# Mutating a minibinder against an F5/8 type C domain-containing protein

The target was an F5/8 type C domain-containing protein from Terriglobia.

Target sequence: MAPLFLLPESVVRSNGASAASEVESGWRSAQLTLGITEIVEQESLDLVLEGSTDGTTWLHPPLAAFPQKFYAGTTALLFELPPDPPVRFLRVRWAVNRWGRGSLEPRFGIYVVLEPIA

Starting binder sequence: GKGSKGRLSEVPPPKELDGKTVLLLESRVPSPRLKRLARKFARILKKKLKKEKNLKKIAKELFKEIKKFVKKGEPVVTIVMSPKVTYKLEYSKN

This is the structural model for those sequences.
């Protein structure tokens, strides 16, 4: 399976989630890469990978989670799919926490890429 | 080199990664090459896990290899985690 951008490079300013991406079957482990290319203010980013069997109901707990991020950098994470239920859709969901110090425009430049391990 | 530092520690699993087996590599500078490096070591880890059950031994071998690929000015944190135990290497080359 080719690399899949679950979130193309974009600027996030508040809590959100990516669109659902349908994924092929036949892989059990993958690399998830979070690139943070830009941070404007002192904020934190929490980002998780969520799985779904149908693209609308998202399983709990998340399939993978990054440690909380405060600065630019690149993080790659290896994770494995659970054996059940069969995950057919993926998305990333994030929270941006502001420190409340007069900053009106929190900002993270990020991308997220999935690469199944062959 | 005087500027090269590495610390291997055994730490509790991060709460966010609740009991899953994880290899995590982080650079605190934007690093497109880190993505390729992590994929290389993910494959190595999967291969070793098929043949070896001693995660500490696997982690030590991985960390020895990772040090060879770390560049000056690119500090790397590496975490190998299982449901029971986590091994962490903090390494920078100066």

All structures and binding outcomes below were computed, and none was measured.

1. The predicted effect of K46N on binding, judged against the starting sequence, was a large reduction. Lys46, in the binder's first helix, had packed against and hydrogen-bonded to target Ser29. With asparagine there, no reliable complex was modelled. The shorter, uncharged side chain probably could not match lysine's reach.

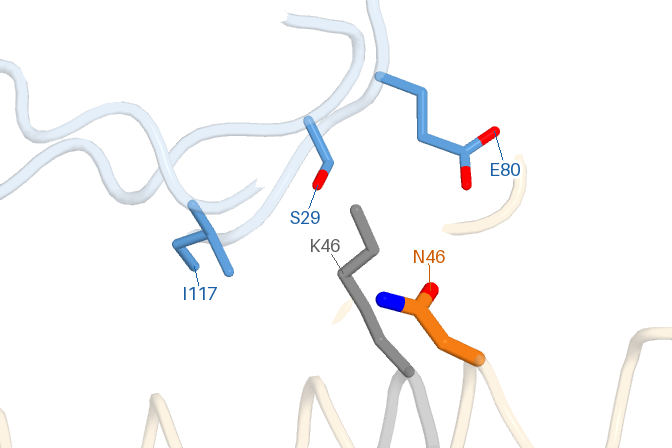
K46N, with the old side chain in gray, the new one in orange, and target Ser29, Glu80 and Ile117 in blue. Here and below, any dashes link polar atoms that lie close in one sampled model; the discussion ignores those that don't recur across predictions.

2. The predicted affinity of the L25M variant came out far ahead of the starting sequence's. In the binder's second strand, methionine kept leucine's backbone hydrogen bond to target Ala76. Binder Pro30 gained packing on target Gly73, while binder Leu34 lost it on target Thr75. These small shifts did not explain so large a gain. The variant became the parent sequence.

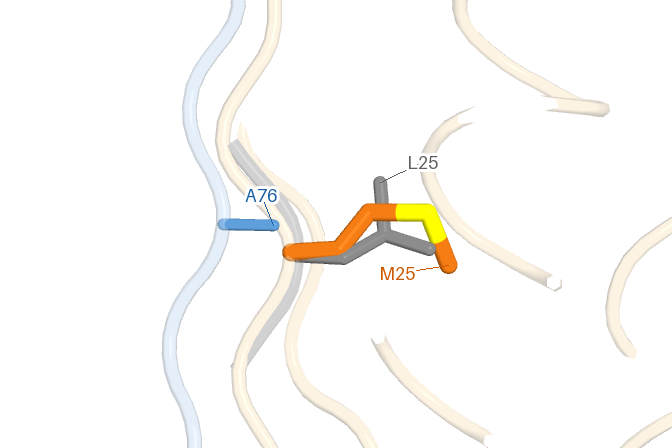
L25M beside target Ala76.

3. The L34M variant was predicted to bind far less strongly than the parent sequence. Leu34, in the binder's first helix, had rested against target Thr74, and the methionine variant could not be placed on the target with confidence. Both residues are hydrophobic, so leucine's compact, branched shape may have mattered.

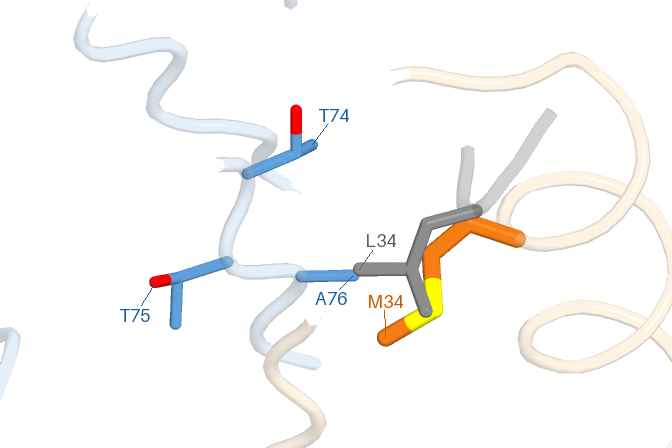
L34M with target Thr74, Thr75 and Ala76.

4. For the L45F variant, binding was expected to be stronger than the parent's. Leu45, in the binder's first helix, had made no lasting target contact, whereas phenylalanine packed on target Leu78. Binder Lys46 also settled against Leu78, giving up its hydrogen bond to target Ser29. Binder Val22 packed on target Leu77, and binder Glu16 approached the like-charged target Asp46. Better hydrophobic coverage plausibly outweighed the polar costs. The new parent carried L25M+L45F.

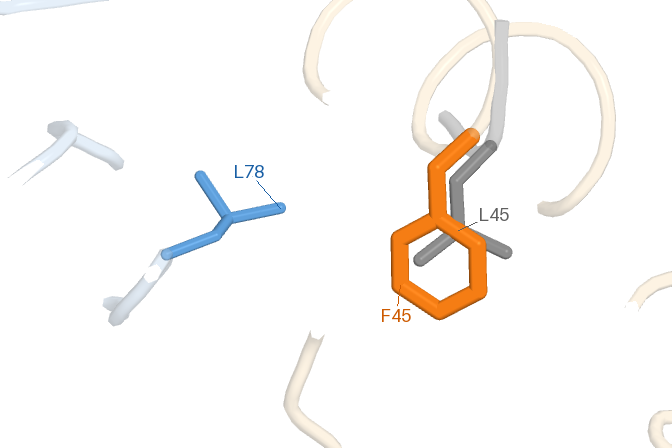
L45F beside target Leu78.

5. The L17M variant engaged the target less strongly in the prediction than the parent did. Binder Leu17, in a loop, had packed on target Pro67 and Leu77, but methionine only grazed target Ala65 and Leu77. The branched side chain seemed to fill this nonpolar patch better.

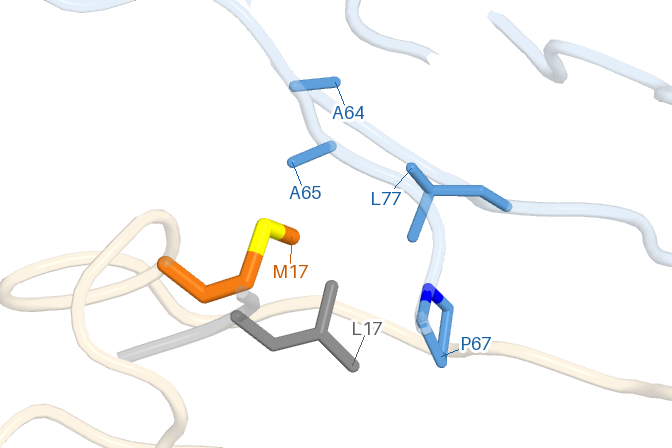
L17M with target Ala64, Ala65, Pro67 and Leu77.

6. With P30D, predicted binding worsened. Pro30, in the loop after the binder's second strand, had lain against target Ala72 and Gly73, while aspartate merely brushed target Thr74. Binder Lys20 also lost its hydrogen bond to the backbone of target Leu63. A rigid, nonpolar ring probably suited those small residues better than a carboxylate, which is costly to strip of water.

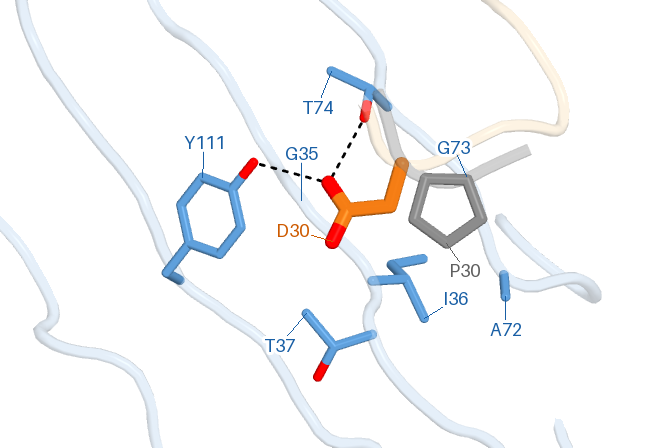
P30D with nearby target residues, including Ala72, Gly73 and Thr74.

7. The computed effect of V29E was a reduction in binding relative to the parent. Binder Val29, in the same loop, had only skimmed target Ala72, Gly73 and Thr74. The glutamate variant added a backbone hydrogen bond to Thr74, but neighboring Pro30 stopped packing on Ala72. Valine may have helped mainly by shaping the loop.

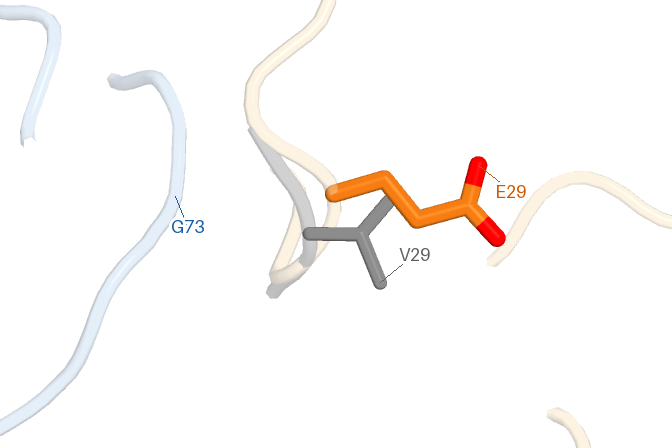
V29E beside target Gly73.

8. The modelled affinity of the A38M variant fell behind the parent's. Ala38, in the binder's first helix, had lightly touched target Gln31 and Ala76. Methionine packed against both, and against target Leu77 and Leu78. However, binder Leu17 and Val22 came off Leu77, and binder Glu16 came off target Ala65. The added bulk apparently won local contacts at the expense of the wider fit.

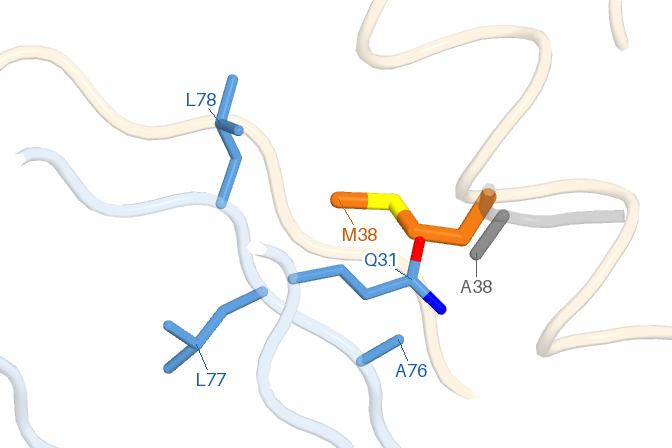
A38M with target Gln31, Ala76, Leu77 and Leu78.

9. L34M, now made in the L25M+L45F parent, was predicted to bind less strongly than that parent. This time a complex was modelled, and methionine packed on target Thr74 as leucine had, although binder Pro30 lost its packing on target Ala72. The penalty was milder than in design 3, but leucine was preferred in both backgrounds.

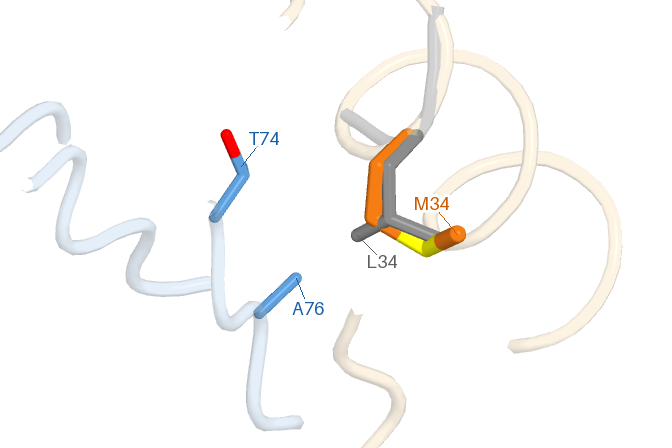
L34M with target Thr74 and Ala76.

10. For K35P, binding was expected to be about on par with the parent's. Lys35, in the binder's first helix, had packed on target Thr33 and Glu115 and formed a salt bridge with the latter. Proline lost these contacts, kept the backbone hydrogen bond to target Gln31 and packed on target Thr74. Either the salt bridge contributed little or the new packing compensated. The parent was retained.

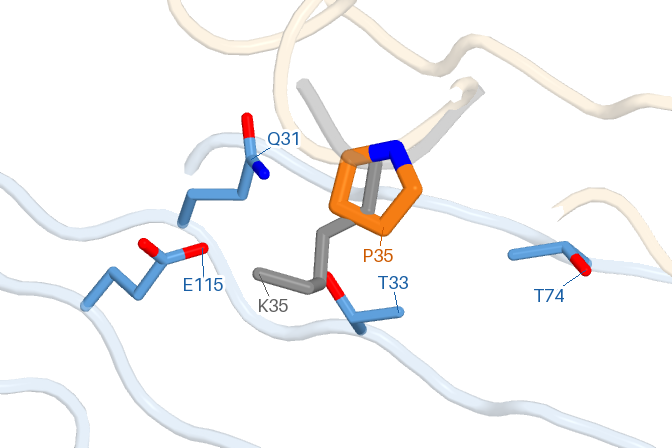
K35P with target Gln31, Thr33, Thr74 and Glu115.

11. The V29A variant was modelled as engaging the target less strongly than the parent did. Like valine, alanine made only glancing contact with target Gly73 and Thr74, and it no longer reached Ala72. Binder Lys20 lost its hydrogen bond to target Leu63. Together with V29E, this suggested that valine's branched side chain supported the loop's shape, though the contacts did not establish that.

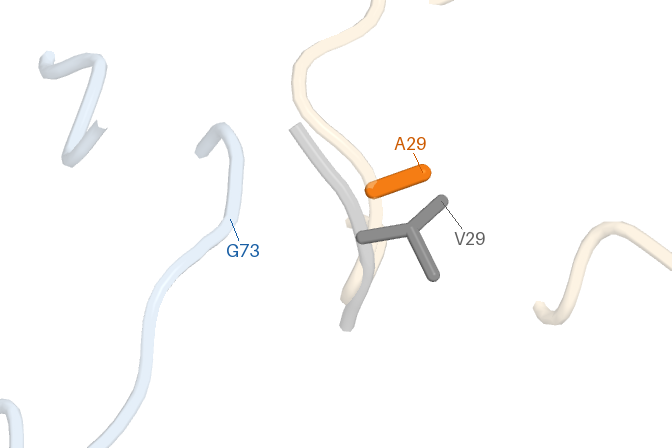
V29A beside target Gly73.

12. With E26W, predicted binding worsened sharply. Glu26, in the binder's second strand, had formed a salt bridge with target Lys69 and packed on target Thr75. The tryptophan variant yielded no trustworthy complex. Losing the negative charge was a likely cause, and the bulky ring may have added to the problem.

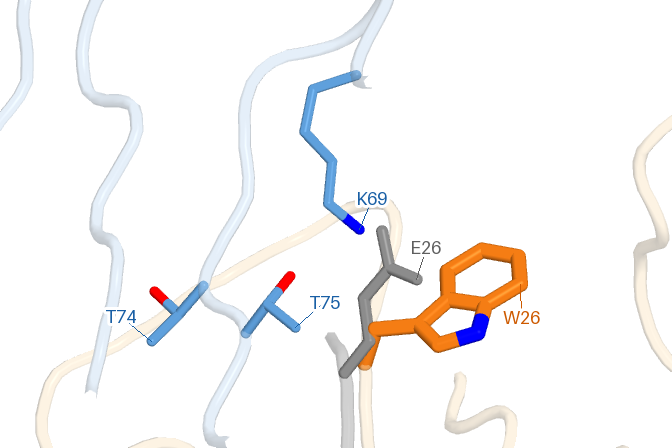
E26W laid onto the parent's pose, with target Lys69, Thr74 and Thr75.

13. The predicted effect of K46A, judged against the parent, was weaker binding. Binder Lys46 had by now been packing on target Ser29 and Leu78 and forming a salt bridge with target Glu80. Alanine held none of these contacts, and new packing of binder Ala42 and Arg43 on target Ile117 did not make up for them. As with K46N, the position appeared to need length and positive charge.

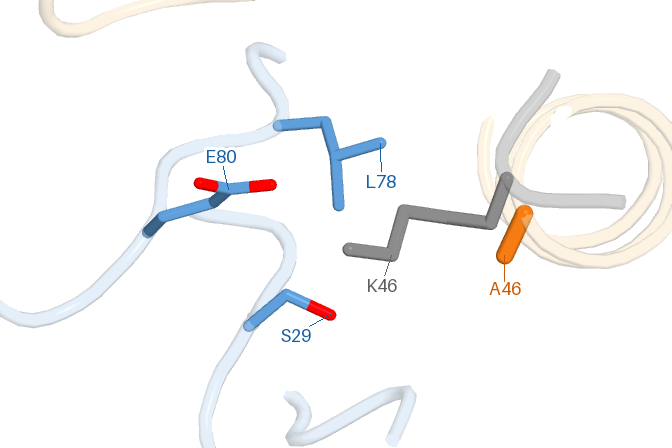
K46A with target Ser29, Leu78 and Glu80.

14. The computed affinity of the E26M variant came out far behind the parent's, and its placement on the target was uncertain. Methionine is much closer to glutamate in size than tryptophan is, but it cannot form a salt bridge with target Lys69. This pointed to the lost charge, more than bulk, as the problem shared by both mutations.

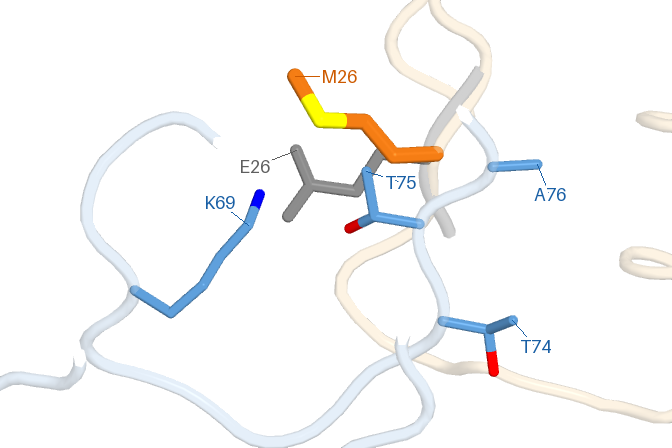
E26M laid onto the parent's pose, with target Lys69, Thr74, Thr75 and Ala76.

15. The S31L variant was predicted to bind far less strongly than the parent. Binder Ser31, in the loop before the first helix, had hydrogen-bonded through its backbone to target Thr74. No dependable complex emerged with leucine. The larger, nonpolar side chain may have crowded the target or disturbed the turn presenting that backbone.

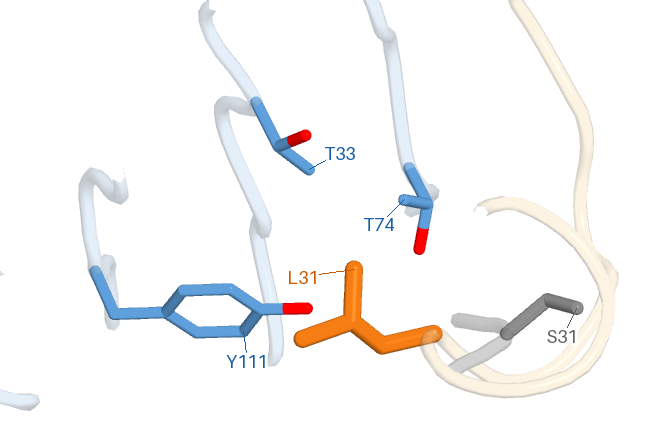
S31L laid onto the parent's pose, with target Thr33, Thr74 and Tyr111.

16. With R28L, predicted binding held about level. Binder loop residue Arg28 had hydrogen-bonded to target Tyr71 in the starting design, but in the parent it only brushed Tyr71, Ala72 and Gly73. Leucine touched Ala72 and Gly73 just as lightly, so there was probably little to lose. The parent was retained.

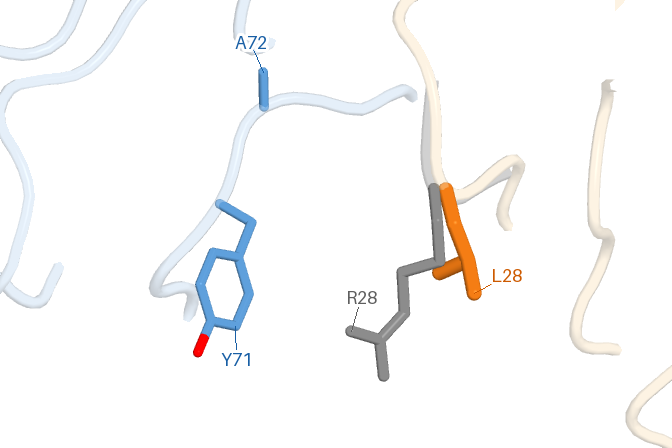
R28L with target Tyr71 and Ala72.

The best design overall was L25M+L45F, from design 4. Its interface was modelled with confidence, and it was predicted to bind far more strongly than the starting sequence.

Final binder sequence: GKGSKGRLSEVPPPKELDGKTVLLMESRVPSPRLKRLARKFARIFKKKLKKEKNLKKIAKELFKEIKKFVKKGEPVVTIVMSPKVTYKLEYSKN

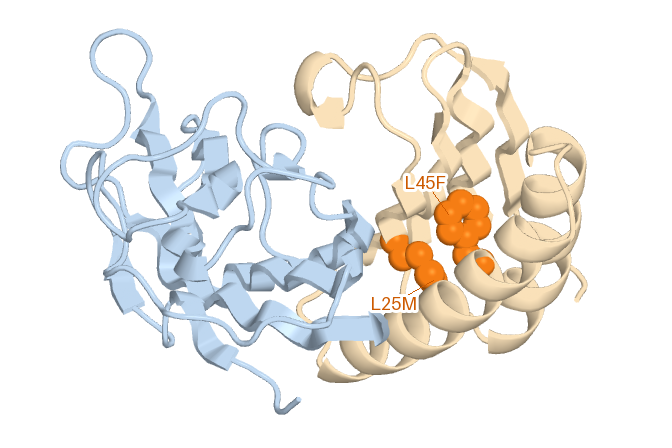
The final complex, with the target in pale blue, the binder in pale orange and the mutated side chains as orange spheres.

For this target, the predictions favored a binder that paired strand to strand, with the backbones of binder Leu23, Met25 and Ser27 hydrogen-bonded to target Leu78, Ala76 and Thr74. Methionine was preferred to leucine at binder position 25, for unclear reasons. Around this pairing they favored well-fitted hydrophobic side chains: binder Leu17 on target Pro67 and Leu77, Pro30 on Ala72 and Gly73, Leu34 on Thr74, and Phe45 on Leu78. Binder Val22, Leu24 and Ala42 added packing but were never varied.

The predictions also favored a negative charge at binder position 26, facing target Lys69, and a long, positive side chain at 46, facing target Glu80. Valine was preferred at binder position 29, and small residues at 31 and 38, while 28 and 35 each tolerated the substitution tried. The changes to avoid were removing either favored charge, adding bulk at 31 or 38, placing an acid at 29 or 30, shrinking Val29, and replacing Leu17 or Leu34 with methionine.